The target is a DUF3284 domain-containing protein from Bacillota.

Target sequence: MIQVQELLYIDAADFFKHIAESVAYDISEATGKKVRVKQLHKGFSYKKTMKNKVGRKGEVDINITEWDPPHIYKAEFSSYGGVNTLSYEIEDLADGRIGVTYSEDFKGRNRSSDWNFKLMNLFYKGRAKKRATRLLRAVEKYAQEEKAKENKIEDNQEA

Starting binder sequence: DDDDDEEIYRKLKKLLIFILLNHQFPGEDGKSSFLKTVAKKLKKNAKNGKLKKIAKKVFLLAVRLFFDDDDDEEEFAEIFYQ

Predicted starting complex, target first:
Amino acid sequence: MIQVQELLYIDAADFFKHIAESVAYDISEATGKKVRVKQLHKGFSYKKTMKNKVGRKGEVDINITEWDPPHIYKAEFSSYGGVNTLSYEIEDLADGRIGVTYSEDFKGRNRSSDWNFKLMNLFYKGRAKKRATRLLRAVEKYAQEEKAKENKIEDNQEA
Amino acid sequence: DDDDDEEIYRKLKKLLIFILLNHQFPGEDGKSSFLKTVAKKLKKNAKNGKLKKIAKKVFLLAVRLFFDDDDDEEEFAEIFYQ
């Protein structure tokens, strides 16, 4: 299990908007049908083809296991090798920040696969946490840049 | 014009964020395959040389998110042109 927590200077709704649009994009790409954010809910399922860790194609079943905007998104990615879980949990803080907890886990099909994953994860845990932290901060920076662009456009329109 | 270029850059950055937020990060042995997928998705939205330069710039953000300063960033940057 990999878990990071970041304190971000954005609203929970702004952060979750990016999650929801990412999920709608992924479903639309996988199914060939345009899926809108308002169609998303707990229990929503879709399939896609993904390359596995050795580069071979395999089918993955995705199920949204929790959907509570703007605070919770969880999903399960099921394949022959096992189940990956992805979790975003967002908490409003009194100082106007949000606390975002990102979690990722893998449960192997059998004990041998699960033990090998846990052993390798001890080796890669620090790098995986770094990447997750960078991603959360990239979303913060992107959202702040979007607000700055909107303010600049308003100023130009007054002239 | 220049405003259109900036809009395209923002949209491609948004696309990168969409790809990354709902994707399991690969282990070391899956990094190349993941970056090839990102490059393919970005290039799908960049049909001319000007747009490809913008898409490459966004792809390099993905490389920086995936790797530390100690990694061979240039080797992975070549994936964009495959």
């Amino acid at each position: 299990m990999i878990q990071v927590q970041e304190l971000l200077y954005i609203d929970a709704a702004d952060f979750f908007k990016h999650i929801a649009e990412s999920v709608a994009y992924d479903i639309s790409e996988a199914t060939g049908k345009k899926v809108r954010v308002k169609q998303l809910h707990k229990g929503f399922s879709y399939k896609k083809t993904m390359k596995n860790k050795v580069g071979r194609k395999g089918e993955v079943d995705i199920n949204i296991t929790e959907w509570d905007p703007p605070h919770i998104y969880k999903a399960e990615f099921s394949s022959y090798g096992g189940v990956n879980t992805l979790s975003y949990e967002i908490e409003d803080l009194a100082d106007g920040r949000i606390g975002v907890t990102y979690s990722e886990d893998f449960k192997g099909r059998n004990r041998s696969s699960d033990w090998n994953f846990k052993l390798m994860n001890l080796f890669y845990k620090g790098r995986a946490k770094k990447r997750a932290t960078r991603l959360l901060r990239a979303v913060e920076k992107y959202a702040q840049e979007e607000k700055a662009k909107e303010n600049k456009i308003e100023d130009n329109q007054e002239a | 014009d220049d405003d259109d270029d900036e809009e395209i850059y923002r949209k491609l950055k948004k696309l990168l964020i969409f790809i990354l937020l709902n994707h399991q990060f690969p282990g070391e042995d899956g990094k190349s395959s993941f970056l090839k997928t990102v490059a393919k998705k970005l290039k799908k939205n960049a049909k001319n040389g000007k747009l490809k330069k913008i898409a490459k710039k966004v792809f390099l953000l993905a490389v920086r998110l995936f790797f530390d300063d100690d990694d061979d960033e240039e080797e992975f940057a070549e994936i964009f042109y495959q």

Every structure and outcome here is computed, with a prediction standing in for an experiment each time.

What happens when the binder's first helix takes L to A at position 15 and L to P at position 20? These leucines rest against the target's Y25 and L135, respectively. The candidate ranks far worse than the starting design, which remains the incumbent, the best so far. The binder cannot be placed reliably, probably because proline disrupts the helix while alanine removes hydrophobic surface.

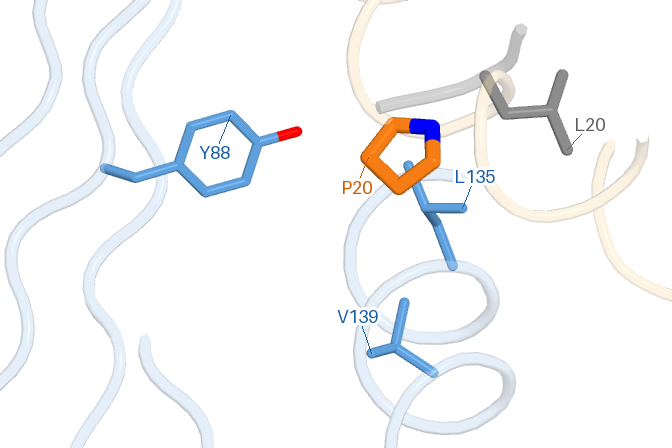
L to P at position 20, overlaid on the incumbent's pose near target Y88, L135 and V139, with the old side chain gray, the new one orange and target residues blue. Throughout, dashed lines are the polar contacts of just the one model drawn; some don't hold up in repeat predictions, and the text doesn't count them.

How does the binder respond to E to L at position 6, D to E at 29 and D to Y at 68? E6 and D68 form salt bridges with target K149 and R134, while D29 grazes K53. The substitutions are predicted to be tolerated, without displacing the incumbent. L6 finds no steady partner, binder E29 meets target V54, and Y68 lies against R134. Neither bridge seems essential.

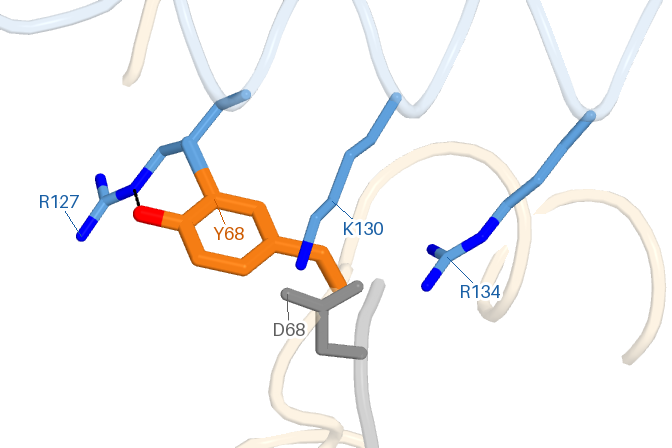
D to Y at position 68, beside target R127, K130 and R134.

What about K to N at position 41, in the second helix, and L to I at 65, in the third? K41 pairs with target E29, and L65 leans on R134. This candidate ranks better and becomes the incumbent. N41 gives up the salt bridge, but I65 adds a backbone hydrogen bond to R134 and binder D68 reaches target R131. A closer fit along that target helix may be responsible.

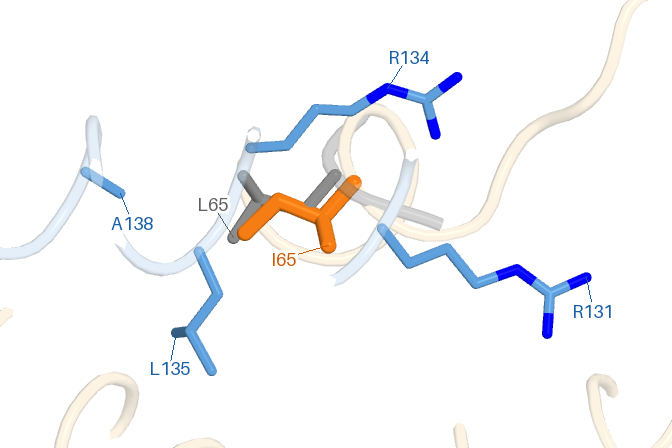
L to I at position 65, with target R131, R134, L135 and A138.

How do R to K at position 10 and I to L at 19 fare? R10 forms a salt bridge with target E146 and lies against the like-charged K149, while I19 brushes Y25. They are predicted to destabilize the complex severely and are dropped. K10 touches E146 without the bridge, L19 has no steady contact, and binder Q24 leaves target F77. These modest changes do not readily explain so large a loss.

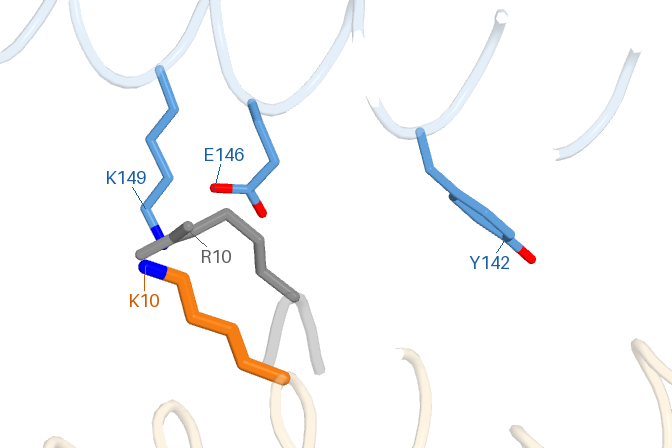
R to K at position 10, near target Y142, E146 and K149.

What follows from K to R at position 14, F to A at 18 and K to E at 31? K14 contacts target E21 and Y142, F18 covers E21, S22 and Y25, and K31 sits near the positive R131. The combination is predicted to be advantageous and is carried forward. R14 keeps both partners, A18 retains a backbone hydrogen bond to S22, and E31 forms salt bridges with R127 and R131. Turning repulsion into attraction is a plausible cause, though no substitution is tested alone.

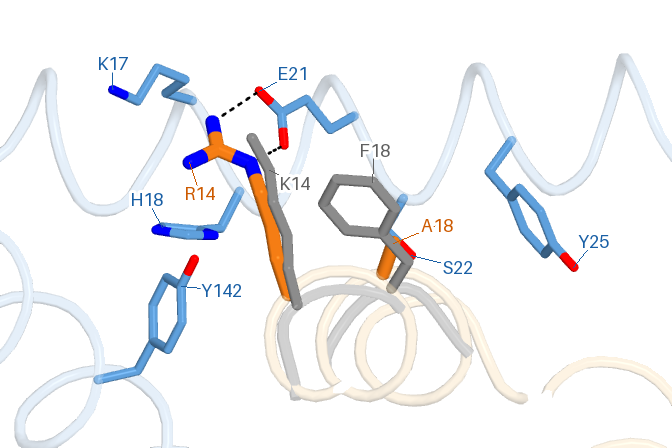
F to A at position 18 and K to R at 14, facing target K17, E21, S22, Y25 and Y142.

What does R to L at position 10 do, together with N to K at 41? R10 still lies between target E146 and K149, and N41 hydrogen-bonds to Y25. The candidate ranks better, making it the incumbent. L10 nestles against Y142 and K149, and the restored K41 keeps the hydrogen bond and regains target E29. Leucine probably suits the aromatic ring and lysine's hydrocarbon stem, while avoiding charge repulsion.

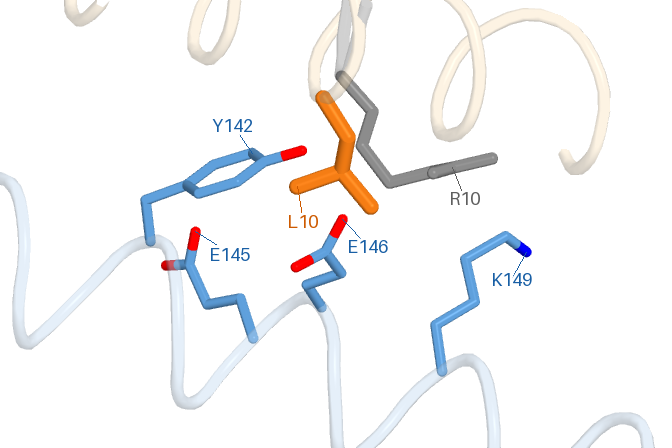
R to L at position 10, among target Y142, E145, E146 and K149.

Where do F to P at position 25 and R to G at 64 lead? F25, in a loop, touches target R131 and L135, and R64 makes a backbone hydrogen bond to R134. The ranking is about the same, so the incumbent stays. Both new residues only skim the target, but contacts gained elsewhere, including binder E7 with target K149, may compensate.

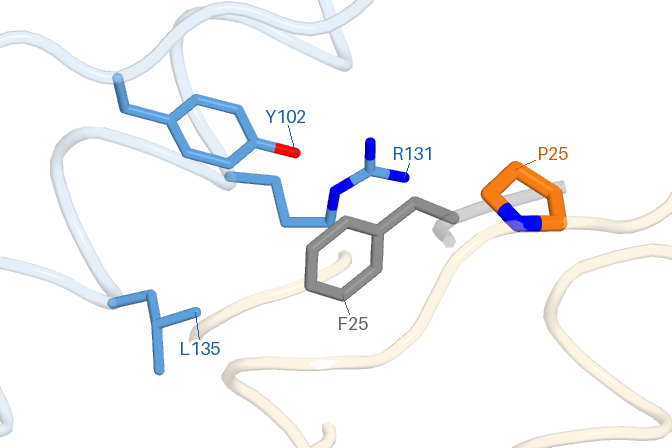
F to P at position 25, with target Y102, R131 and L135.

How does the first helix take L to M at position 15, L to A at 20 and L to S at 21? L15 and L20 meet target Y25 and L135, while L21 sits among H18, I19, Y88, L135 and V139. The set is predicted to be highly damaging and is discarded. M15 and A20 hardly reach their partners, and S21 keeps only a backbone hydrogen bond to Y88. A largely hydrophobic pocket is apparently left unfilled.

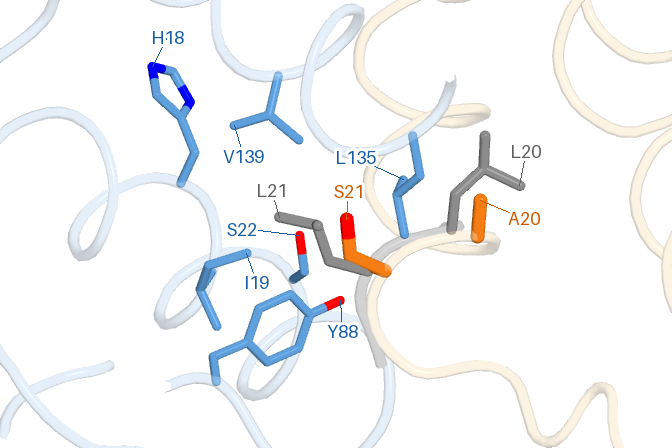
L to S at position 21 and L to A at 20, with target H18, I19, Y88, L135 and V139.

What comes of L to H at position 10, L to K at 21 and K to R at 41? L10 rests on target Y142 and K149, L21 occupies its pocket, and K41 engages Y25 and E29. This candidate ranks far below the incumbent, and no dependable binding arrangement emerges. The cost of burying a charge at 21 is the likeliest reason.

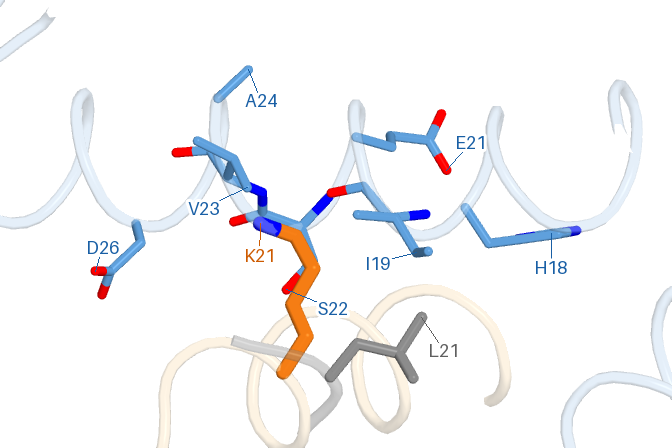
L to K at position 21, overlaid on the incumbent's pose near target H18, I19, S22 and V23.

What is the effect of I to F at position 8, S to R at 32 and L to E at 61, one in each helix? None of the original residues steadily contacts the target. The substitutions are predicted to stabilize the complex and are kept. The new residues make no steady contact either, although binder L10 now reaches target E145. The benefit may come indirectly, through the binder's own fold.

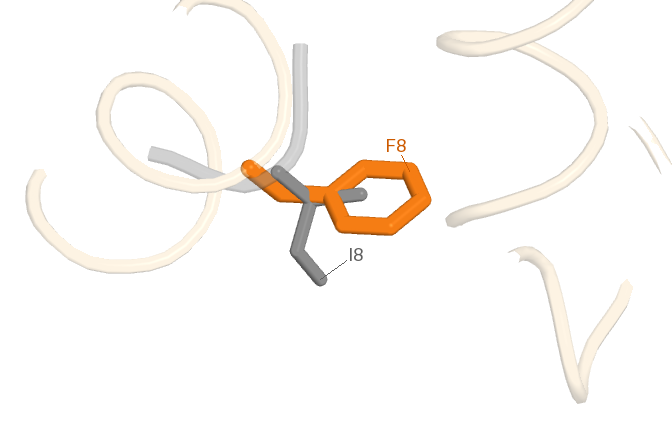
I to F at position 8, with no target residue close enough to draw.

How do L to V at position 15, N to I at 22 and D to E at 68 compare with the incumbent? L15 touches target Y25 and D68 pairs with R134. N22, just past the first helix, hydrogen-bonds to S22, D26, Y46 and Y73. They rank far worse and are left behind. V15 and E68 keep their partners, but I22 sits in the same site without those hydrogen bonds, probably leaving polar target groups unsatisfied.

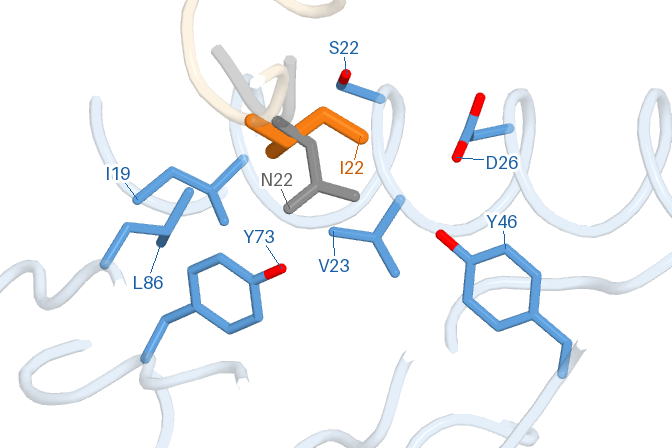
N to I at position 22, surrounded by target S22, V23, D26, Y46 and Y73.

What happens with E to D at position 7, A to R at 18 and L to K at 21? E7 grazes target K149, A18 bonds through its backbone to S22, and L21 fills the pocket. A large destabilization is predicted, so the incumbent holds. D7 gains a salt bridge to K149 and R18 meets Y25, but K21 touches only S22, and binder N22 loses part of its network. The pocket seems unable to accommodate lysine.

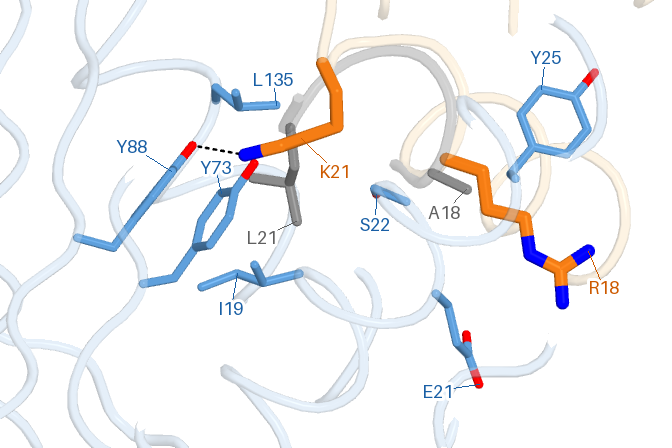
L to K at position 21 and A to R at 18, near target S22, Y25, Y88 and L135.

What results from E to Y at position 6, I to Y at 17 and I to W at 65? E6 contacts target K149 and K152, I17 sits against H18, V139 and Y142, and I65 meets R134 and L135. The candidate ranks worse and is set aside. Y6 only brushes E145, Y17 trades H18 for L135 and A138, and W65 loses L135. The rings may nudge the first helix, since binder L21 also loses target I19.

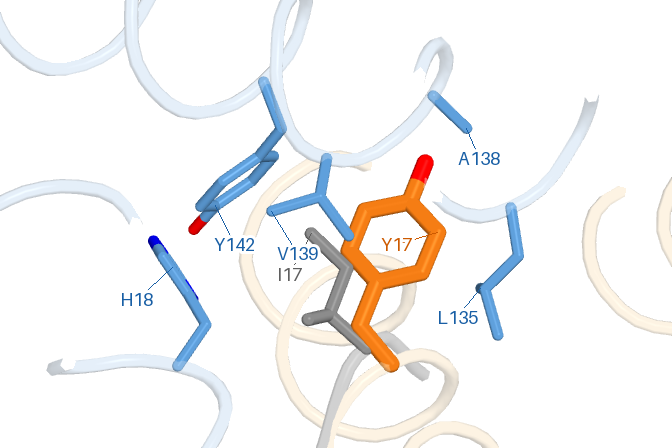
I to Y at position 17, with target H18, L135, A138, V139 and Y142.

How does the complex respond to L to F at position 21 and Q to E at 24? L21 is in the pocket, and Q24 lies against target F77 and N84. The pair is predicted to be very damaging and is not kept. F21 retains its partners and adds target F15, and E24 keeps its contacts, so the loss has no obvious source. Crowding by the ring or partial burial of the new charge could contribute.

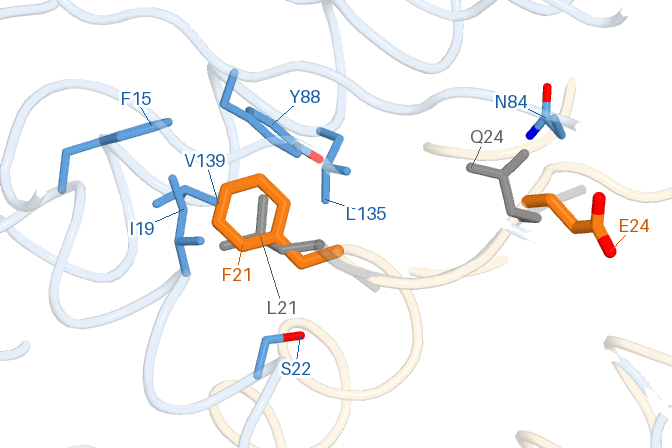
L to F at position 21 and Q to E at 24, with target F15, I19, N84, Y88 and L135.

What about E to M at position 6, I to L at 17 and A to N at 18? E6 reaches target K149 and K152, I17 touches H18, V139 and Y142, and A18 bonds to S22. These are predicted to be tolerated, leaving the incumbent in place. M6 makes little contact, L17 exchanges H18 for A138, and N18 adds E21 and Y25. Gains and losses seem to balance.

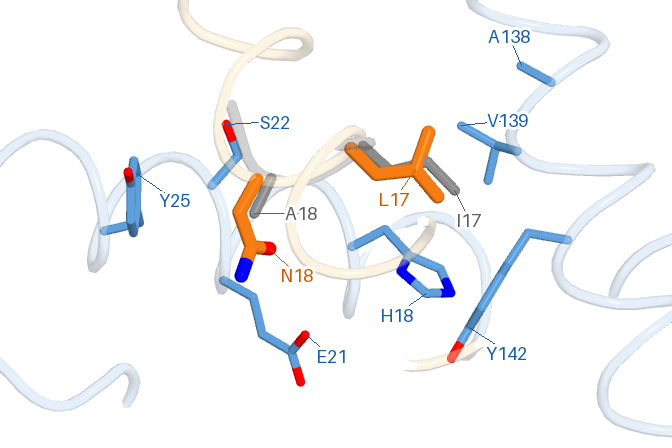
I to L at position 17 and A to N at 18, facing target H18, E21, S22, Y25, V139 and Y142.

Where do E to L at position 6, H to Q at 23 and P to K at 26 leave the design? E6 lies along target K149 and pairs with K152. In the loop, H23 skims M50 and P26 has no steady partner. The candidate ranks better and takes over as incumbent. L6 keeps K149, while Q23 and K26 touch little or nothing. Binder L10 and E31 gain contact with target E146 and Y124, hinting at better overall seating.

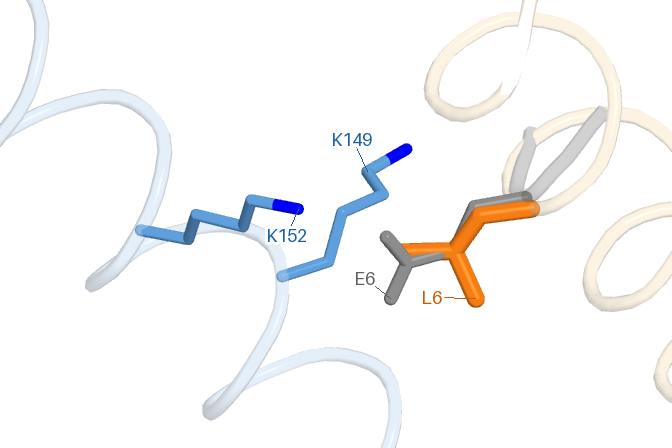
E to L at position 6, beside target K149 and K152.

What follows A to L at position 18, L to H at 20 and D to Q at 68? A18 bonds to target S22, L20 rests on L135, and D68 pairs with R134. The candidate ranks far worse and is dropped, its position on the target now uncertain. Polar histidine against L135 is a suspect, as every candidate replacing L20 has fared badly.

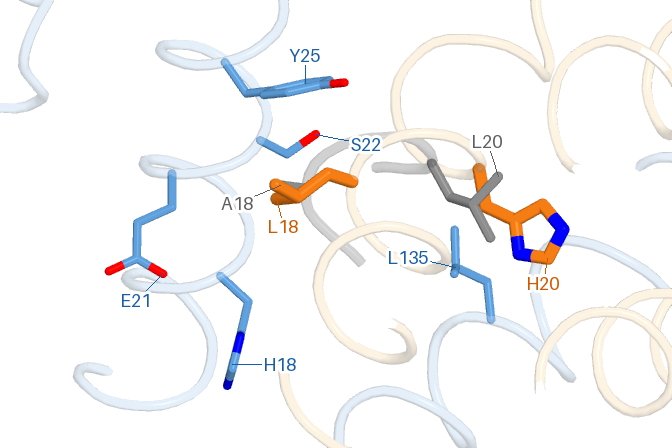
A to L at position 18 and L to H at 20, near target S22, Y25 and L135.

How do L to V at position 6, F to L at 25 and F to L at 66 turn out? L6 touches target K149, both phenylalanines lie against R131, and F66 also makes a backbone hydrogen bond to R127. They are predicted to destabilize the complex, so the incumbent stands. V6 keeps K149 and both leucines still reach R131, but the R127 bond disappears, as does binder D3's salt bridge with target K152. Arginine may favor having an aromatic ring nearby.

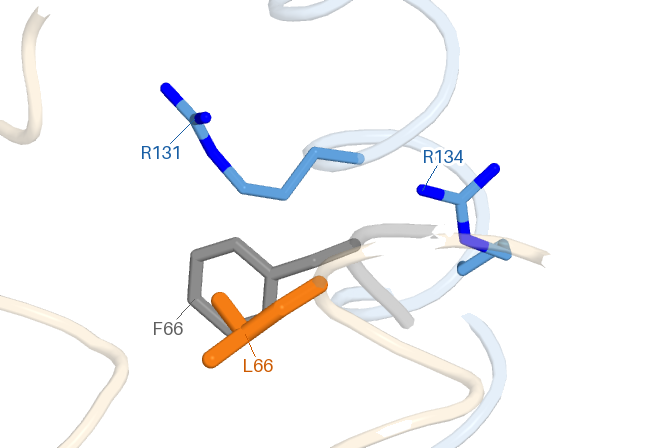
F to L at position 66, next to target R131 and R134.

The best design is the one that introduces L6, Q23 and K26. It also carries F8, L10, R14, A18, E31, R32, E61 and I65, and it ranks far better than the start, with a confidently predicted interface.

Final binder sequence: DDDDDLEFYLKLKRLLIAILLNQQFKGEDGERSFLKTVAKKLKKNAKNGKLKKIAKKVFLEAVRIFFDDDDDEEEFAEIFYQ

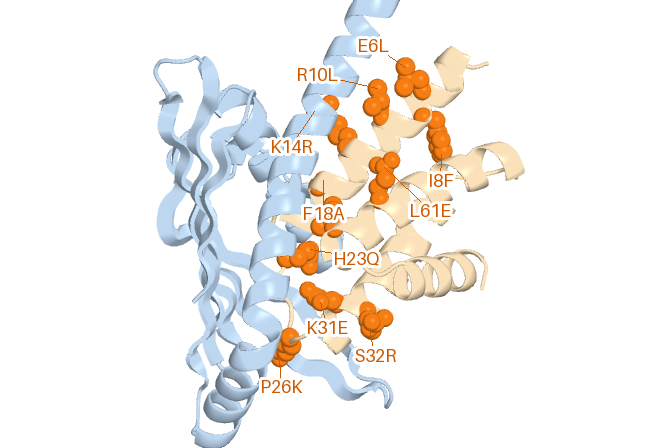
The whole final complex, with the target pale blue, the binder pale orange and side chains that differ from the start as orange spheres.

Because substitutions come in groups, each position's preference is an inference. The predictions favor a hydrophobic face on the binder's first helix, with L21 in the pocket formed by target H18, I19, Y88, L135 and V139. It is flanked by L20 against L135, isoleucine or leucine at 17 against V139 and Y142, and L15 and I19 against Y25. Leucine suits position 10, beside target Y142, and a compact residue suits 18.

Around this core, they favor binder N22 for hydrogen bonds to target D26, Y46 and Y73, and acidic side chains such as binder E31 facing target R127 and R131. Binder I65 and F66 fit along the target's R131 to L135 stretch, while outlying salt bridges appear more negotiable. The predictions argue against proline at 20, small or polar residues at 20 and 21, a charge or ring at 21, and a hydrophobic replacement for N22.